# Fitting a Minibinder to a Methyltransferase Domain

The surface covered by the binder combined a largely hydrophobic patch, formed by a helix and neighboring strands, with a strand open to backbone pairing and a group of aromatic side chains. It belonged to a methyltransferase type 12 domain-containing protein from Prymnesiophyceae.

Target sequence: PEGRRIGALEVGAGTGGTAAQVLPVLAPACDRYIFTDVSDFFLRQAARRFGSFACFEAALLNIDADPRLQGFASHELDLVVAANVLHATPSVLTALRHCRQLLRPGGALVVNEAVRVFRFVQVVFGQTDGWWLF

Starting binder, 73 residues: SDDDDKRAVAEALVRFVSRLRDHPDDAEEIAKEFLEVAKKYGQSIDAIIVLNVNGSDIAIPIDSDEGKVIVFR

The predicted pose of the binder on its target:
Amino acid sequence: PEGRRIGALEVGAGTGGTAAQVLPVLAPACDRYIFTDVSDFFLRQAARRFGSFACFEAALLNIDADPRLQGFASHELDLVVAANVLHATPSVLTALRHCRQLLRPGGALVVNEAVRVFRFVQVVFGQTDGWWLF
Amino acid sequence: SDDDDKRAVAEALVRFVSRLRDHPDDAEEIAKEFLEVAKKYGQSIDAIIVLNVNGSDIAIPIDSDEGKVIVFR
Repeated sequence: PEGRRIGALEVGAGTGGTAAQVLPVLAPACDRYIFTDVSDFFLRQAARRFGSFACFEAALLNIDADPRLQGFASHELDLVVAANVLHATPSVLTALRHCRQLLRPGGALVVNEAVRVFRFVQVVFGQTDGWWLF
Repeated sequence: SDDDDKRAVAEALVRFVSRLRDHPDDAEEIAKEFLEVAKKYGQSIDAIIVLNVNGSDIAIPIDSDEGKVIVFR
């Protein structure tokens, strides 16, 4: 019988540096790896590069806007990865809330940003009532 | 090599996600084990935020001087 497999999404995946490392290792346990970006150019490039992985999907996602309005169901994914993307958003808190919205209970958001930008986010993020509203 | 290091971190990420699904009550310990592997191999993970089914979220930064775990209710 089939076991439950991992659903994952990458926000602002860009040129695919993260996916190149993660996808080959994750793929045996993964039924969906949703490579997202605001740039159709990056999505087409990623599809050529990673499309042979059965779990690979490419889709447009602007994390600054509500993912529900962009075709993404709430609370379905086990993993969201945000690598080098949050510093470029107008509101890091809003982007984090939208990432949280994509995650099922027990799911994880993994963030990798420039240290100075993330330290600012940690201070604001850890001290605001907005985080408790998740 | 750098490629071997990145693969080791990717394998630890997969273990993290798999173990978290099976053992959500151990989320902090599981996340810290992943972060130790990432640090060992020079890979930066600035935060992990785990959405807990019991209404608590856990954020574990690895580059913070304070090392705080943020639990949300």

At the start, the binder's first helix lay against target Val22, Val25, Leu26 and Leu79, while its first strand paired with target Leu109 and Val111. Every verdict on binding, like every structure, came from computation rather than measurement. Each candidate was made by changing the best design so far and was compared with it.

## 1. Position 22

The first candidate had glutamate in place of Asp22, a helix residue with no lasting target contact. The target was predicted to find it a tighter partner, and it became the best design so far.

Glu22 also stayed clear of the target, but neighboring binder Arg21 gained a salt bridge to target Asp78 and contacts with Arg5 and Ile6. The benefit was probably indirect.

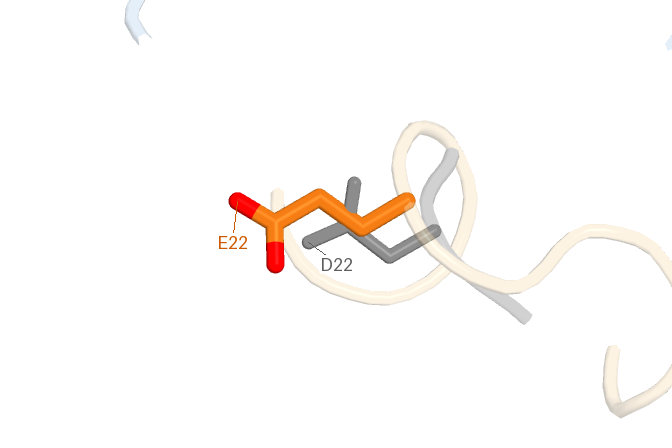
Glutamate (orange) in place of Asp22 (gray), with no target residue, blue in other close-ups, near enough to be drawn. Dashes in these pictures mark polar contacts in a single prediction; the text goes by what most predictions agree on, which may be fewer bonds.

## 2. Positions 14 and 70

Threonine in place of Val14 came with phenylalanine in place of Ile70. The valine had touched target Val25 and Leu26, the isoleucine target Phe125. Predicted binding after these changes was far weaker, and both were dropped.

Thr14 retained only target Leu26, and Phe70 found no stable partner. A hydroxyl in a hydrophobic patch and a poorly fitting ring may each have contributed.

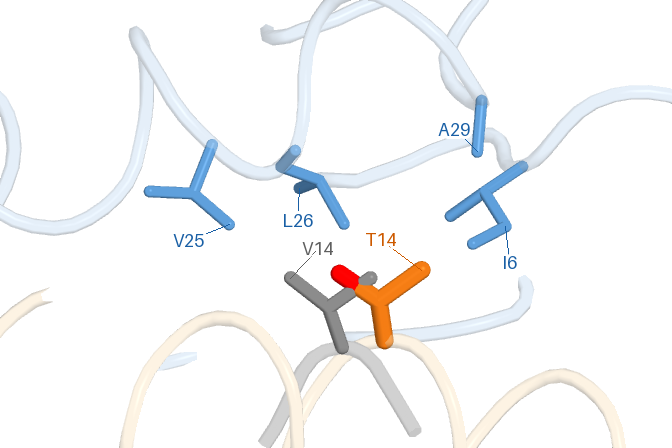
Threonine in place of Val14, with target Ile6, Val25, Leu26 and Ala29.

## 3. Positions 47, 50 and 72

This candidate carried isoleucine in place of Ala47, phenylalanine in place of Val50 and arginine in place of Phe72. Ala47 had paired with the backbone of target Val111, Val50 had grazed target Gly106 through Ala108, and Phe72 had touched target Thr128, Trp131 and Trp132. Modelled engagement of the target intensified, and all three changes were kept.

The binder shifted and its strand pairing realigned: binder Asp46, Ile48 and Phe50 now bonded to the backbones of target Glu113, Val111 and Leu109, respectively. Phe50 also nestled against target Leu96, Leu109 and Val111, Ile47 met target Asn112, and Arg72 had no settled contact. The new pairing and hydrophobic packing plausibly helped, though no change was isolated here.

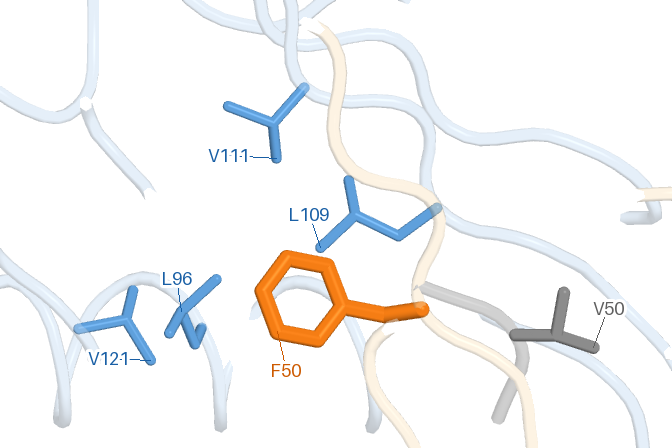
Phenylalanine in place of Val50, with the old binder overlaid on the new pose beside target Leu96, Leu109, Val111 and Val121.

## 4. Positions 45 and 70

Aspartate in place of Ile45 accompanied leucine in place of Ile70. Ile45 had only brushed target Asn112 and Glu113, and Ile70 target Trp131. The pair was evaluated for its effect on binding, and the prediction was favorable. Both changes were carried forward.

Asp45 rested against target Asn112, and Leu70 against target Phe125, Trp131 and Leu133. Binder Val69 and Val71 gained backbone hydrogen bonds to target Phe134 and Trp132. Leucine's shape may have let the third strand settle, although the aspartate could share the credit.

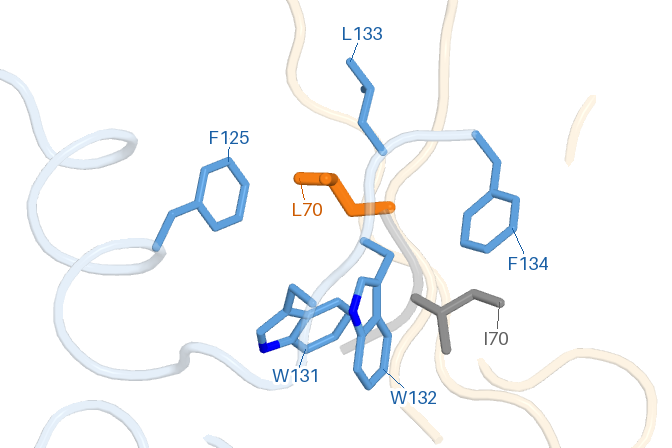
Leucine in place of Ile70, with target Phe125 and Trp131 through Phe134.

## 5. Positions 10 and 58

Next came isoleucine in place of Ala10, which had touched target Val25, and phenylalanine in place of Ile58, which had skimmed target Trp131. Adding them was expected to make binding much weaker, so neither was retained.

Ile10 reached target Gln21, Val22 and Val25, while Phe58 made only glancing contacts. The binder moved, separating its Lys6 and Leu13 from target Gln21 and Val22. Extra bulk at either site may have unseated it.

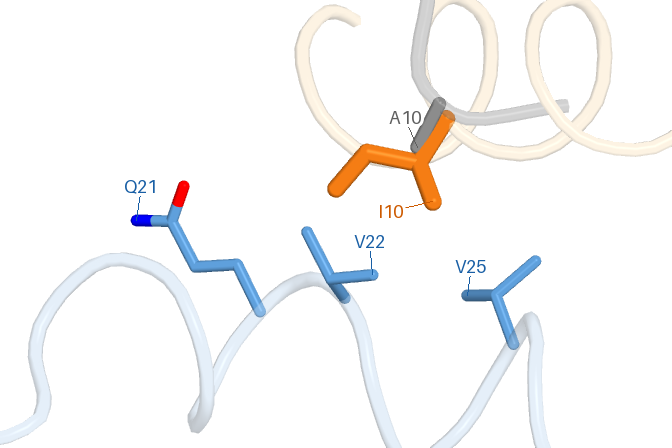
Isoleucine in place of Ala10, with target Gln21, Val22 and Val25.

## 6. Positions 46 and 52

Asparagine in place of Asp46 was combined with phenylalanine in place of Asn52. Asp46 had paired with the backbone of target Glu113, and Asn52 had just reached target Arg100. The target was predicted to find this a looser partner, and the candidate was set aside.

Asn46 added hydrogen bonds to target Glu113 and Ala114. Phe52 met target Arg100, Leu103 and Leu109, and its backbone paired with Gly106 and Gly107. However, binder Asp45, Leu51 and Lys68 lost contacts, suggesting that local gains cost fit elsewhere.

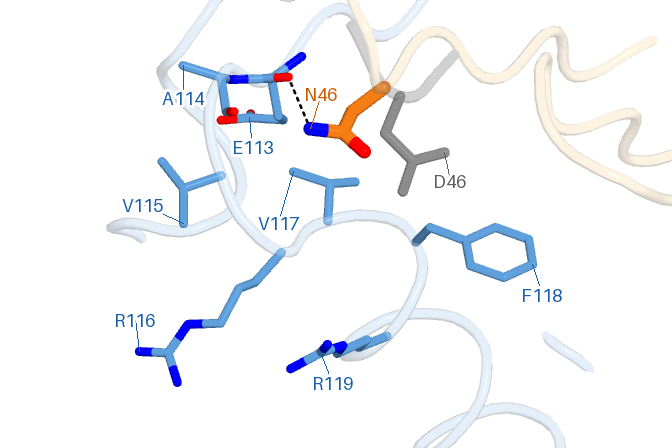
Asparagine in place of Asp46, with target Glu113 through Arg119.

## 7. Position 46

Asparagine in place of Asp46, the backbone partner of target Glu113, was then tried alone. Computed binding after this change was about the same, and the aspartate stayed.

Asn46 kept the pairing and again added hydrogen bonds to target Glu113 and Ala114, perhaps merely replacing bonds to water. This pointed to Phe52 as the likelier liability in the preceding candidate.

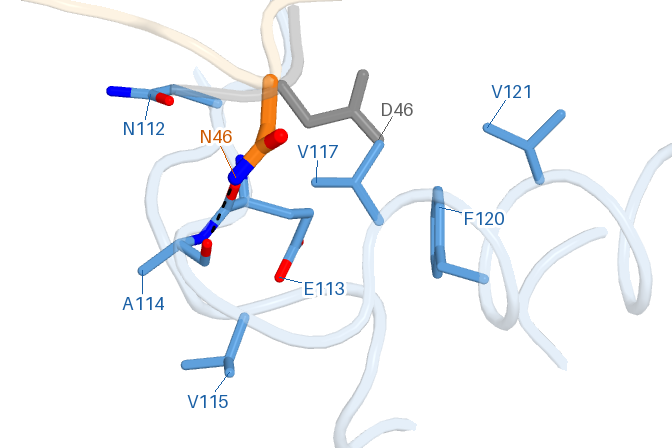
Asparagine in place of Asp46, with target residues including Asn112, Glu113, Ala114 and Val117.

## 8. Positions 10 and 71

This candidate had glycine in place of Ala10 and alanine in place of Val71. Ala10 had touched target Val25, while Val71 had paired with target Trp132 and leaned on Phe134. Predicted engagement of the target waned, and the changes were discarded.

Gly10 scarcely reached target Val25. Ala71 preserved both of the valine's interactions, but binder Leu70 lost target Trp131. Thinner packing or glycine's tendency to loosen helices could account for the decline.

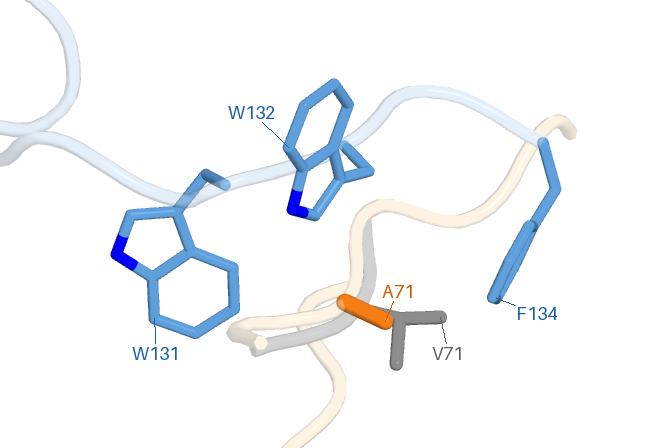
Alanine in place of Val71, with target Trp131, Trp132 and Phe134.

## 9. Positions 46, 48 and 52

Tyrosine in place of Ile48 joined asparagine in place of Asp46 and phenylalanine in place of Asn52. Ile48 had paired with target Val111 and fitted against Phe120 and Val121; Asp46 had bonded to target Glu113, and Asn52 had grazed target Arg100. The computed verdict on binding was strongly unfavorable, and none was adopted.

Tyr48 kept its backbone bond but exchanged its packing partners for target Phe118, and binder Val71 lost its bond to target Trp132. Since the other two changes had cost less in candidate 6, tyrosine probably fitted the isoleucine's site poorly.

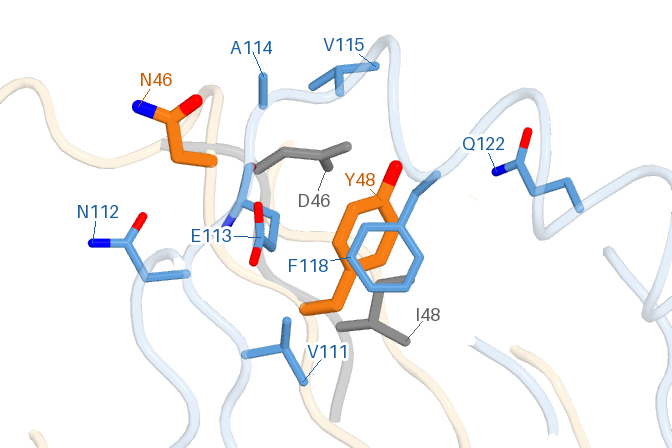
Asparagine in place of Asp46 and tyrosine in place of Ile48, with target residues including Val111, Glu113 and Phe118.

## 10. Positions 43, 48 and 52

Alanine in place of Gln43, a loop residue without persistent target contact, accompanied tyrosine in place of Ile48 and phenylalanine in place of Asn52. Ile48 had lain against target Phe120 and Val121, and Asn52 near target Arg100. Adding these changes was expected to weaken binding greatly, and the best design so far stood.

Ala43 remained unengaged, Tyr48 again turned to target Phe118, and Phe52 met target Arg100 and Leu103. The two aromatic changes shared with candidate 9 were the likely cause.

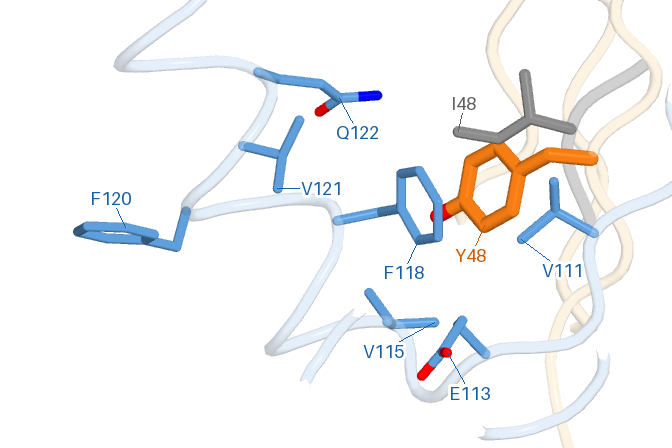
Tyrosine in place of Ile48, with target residues including Val111, Phe118, Phe120 and Val121.

## 11. Positions 52, 70 and 72

The changes were aspartate in place of Asn52, isoleucine in place of Leu70 and phenylalanine in place of Arg72. Asn52 had brushed target Arg100, Leu70 had touched target Phe125, Trp131 and Leu133, and Arg72 by now lay on target Trp131, near Arg97. The target was predicted to find this a far looser partner, and it was rejected.

In a shifted pose, Asp52 formed a salt bridge with target Arg100, and Phe72 touched target Arg100 and Phe134. Ile70 held only target Trp131, which binder Phe50 lost. The new charge pair apparently could not offset the disturbed packing.

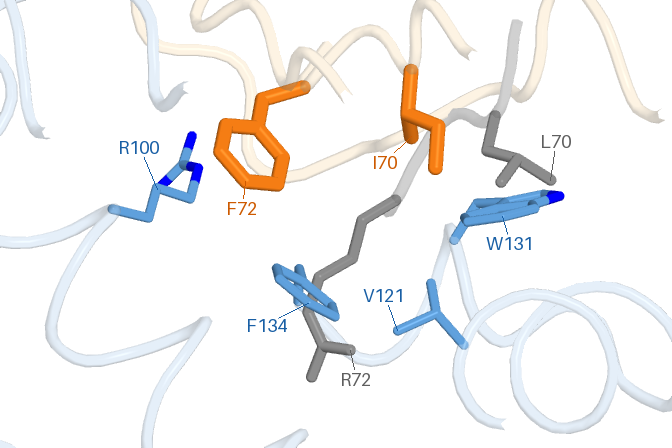
Phenylalanine in place of Arg72 and isoleucine in place of Leu70, with the old binder overlaid on the new pose beside target Arg100, Val121, Trp131 and Phe134.

## 12. Position 21

Lysine was put in place of Arg21, which had formed a salt bridge with target Asp78 and a hydrogen bond to the backbone of target Arg4. Predicted binding afterward was essentially the same, and arginine was retained.

Lys21 preserved the salt bridge and bonded to the backbone of target Arg5 instead. Either long, positive side chain seemed to serve.

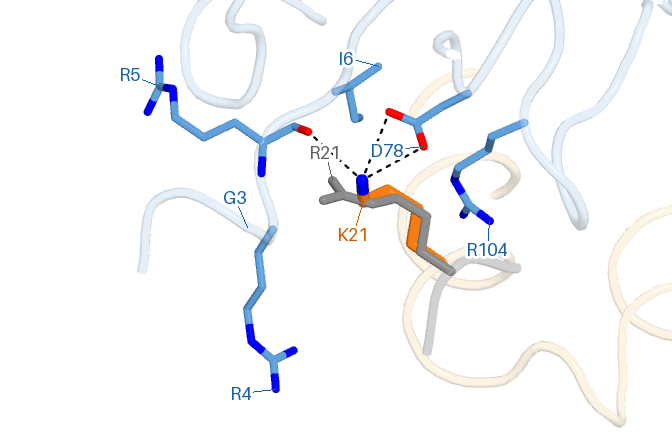
Lysine in place of Arg21, with target residues including Arg4, Arg5, Asp78 and Arg104.

## 13. Position 11

This candidate had valine in place of Glu11, which had touched target Val25. Modelled engagement persisted nearly unchanged, and the change was not taken up.

Val11 touched the same residue. The position probably lay at the rim of the patch, where glutamate's aliphatic stem was sufficient.

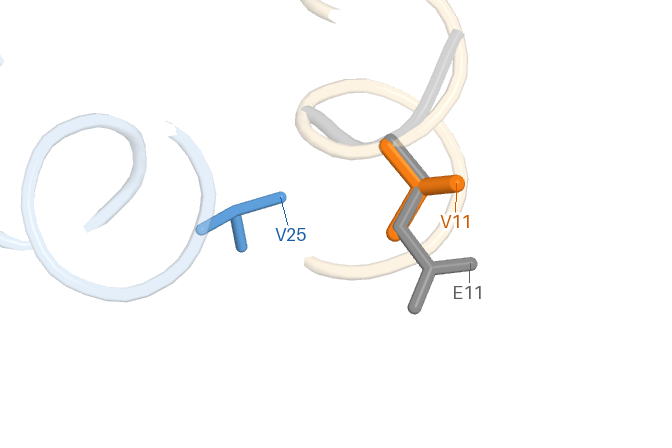
Valine in place of Glu11, with target Val25.

## 14. Positions 17, 44 and 69

Alanine in place of Val17 came with aspartate in place of Ser44 and threonine in place of Val69. Val17 had contacted target Ile6 and Leu79, Ser44 had skimmed target Ala114 and Val115, and Val69 had paired with target Phe134. Their predicted effect on binding was highly unfavorable, and all were dropped.

Each new residue made only faint contact, and the backbone bond at binder position 69 disappeared. The helix and third strand probably both lost grip, though their shares could not be separated.

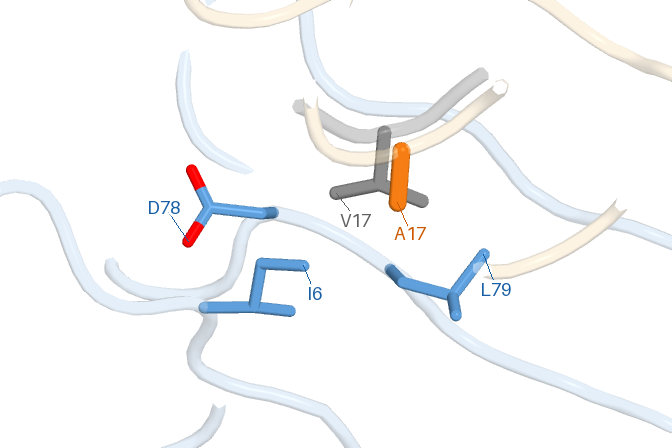
Alanine in place of Val17, with target Ile6, Asp78 and Leu79.

## 15. Positions 14, 59 and 71

This candidate carried phenylalanine in place of Val14, tyrosine in place of Ala59 and tryptophan in place of Val71. Val14 had touched target Val25 and Leu26, Ala59 target Trp131, and Val71 target Trp132 and Phe134. Adding the three rings was expected to make binding far weaker, and none was kept.

Phe14 extended its reach to target Ile6 and Ala29, but the binder shifted. Tyr59 and Trp71 hardly met the target, and the backbone bonds to target Trp132 and Phe134 vanished. The added bulk likely displaced the third strand.

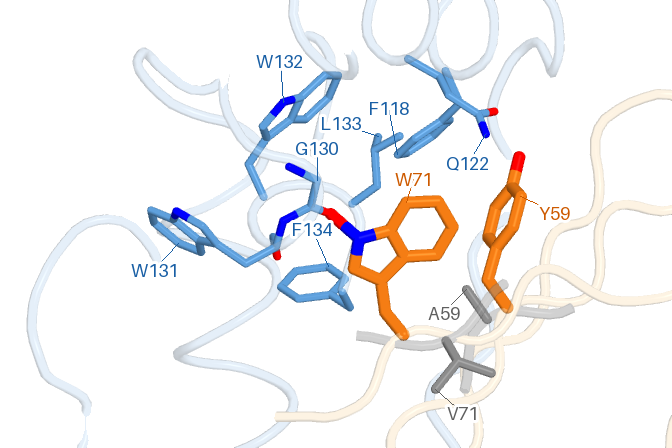
Tryptophan in place of Val71 and tyrosine in place of Ala59, with target Phe118, Gln122 and Gly130 through Phe134.

## 16. Position 50

Isoleucine was put in place of Phe50, which had touched target Leu96, Leu109, Val111 and Trp131. The target was predicted to find this a looser partner, so phenylalanine remained.

Ile50 kept the backbone bond to target Leu109 but packed only against that residue and target Phe134. This lone change suggested that the ring spanned a hydrophobic site that isoleucine could not fill.

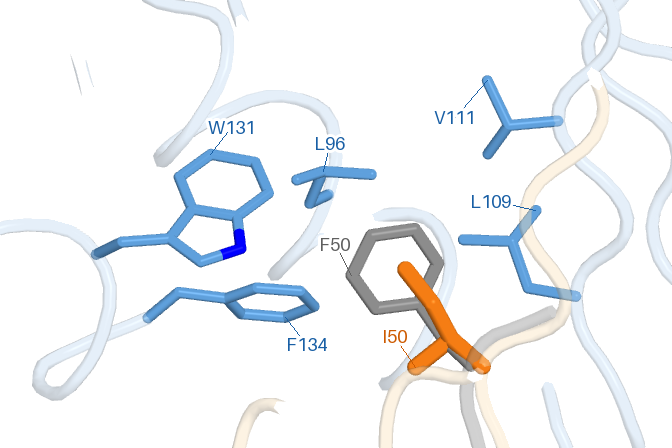
Isoleucine in place of Phe50, with target Leu96, Leu109, Val111, Trp131 and Phe134.

## The resulting design

Candidate 4 was the best overall, with a confidently modelled interface and far better predicted binding than the start. Its new residues were Glu22, Asp45, Ile47, Phe50, Leu70 and Arg72.

Final sequence: SDDDDKRAVAEALVRFVSRLREHPDDAEEIAKEFLEVAKKYGQSDDIIIFLNVNGSDIAIPIDSDEGKVLVRR

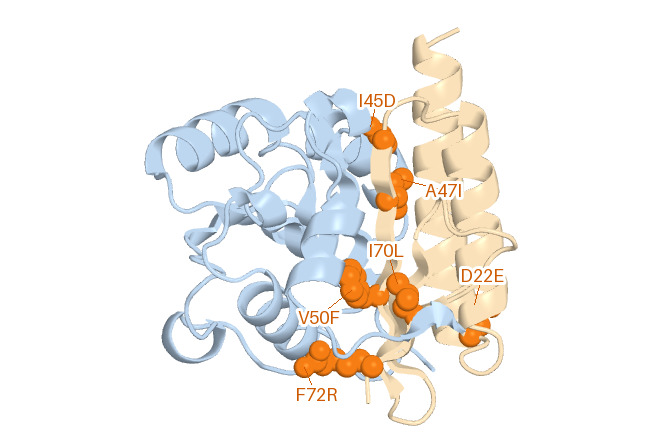
The whole final complex, with the target pale blue, the binder pale orange and side chains that differ from the start as orange spheres.

## What the target wanted

The predictions favored two binder strands paired with the target's backbone: positions 46, 48 and 50 along target Glu113, Val111 and Leu109, and positions 69 and 71 along target Phe134 and Trp132. Phenylalanine at binder position 50 had the most direct support. Combined changes also pointed to isoleucine at 48, leucine at 70 and valines at 69 and 71.

On the binder's helix, they favored alanine at 10 and valines at 14 and 17 against the hydrophobic patch, with glutamate at 22. Arginine or lysine at 21 served beside target Asp78, and binder positions 11 and 46 tolerated the alternatives tried.

The predictions disfavored combinations that put aromatic rings at binder positions 48, 52, 59 or 71, or altered the size or polarity of positions 10, 14 and 17. New contacts were best avoided when they came at the expense of the third strand's pairing or the surrounding hydrophobic fit.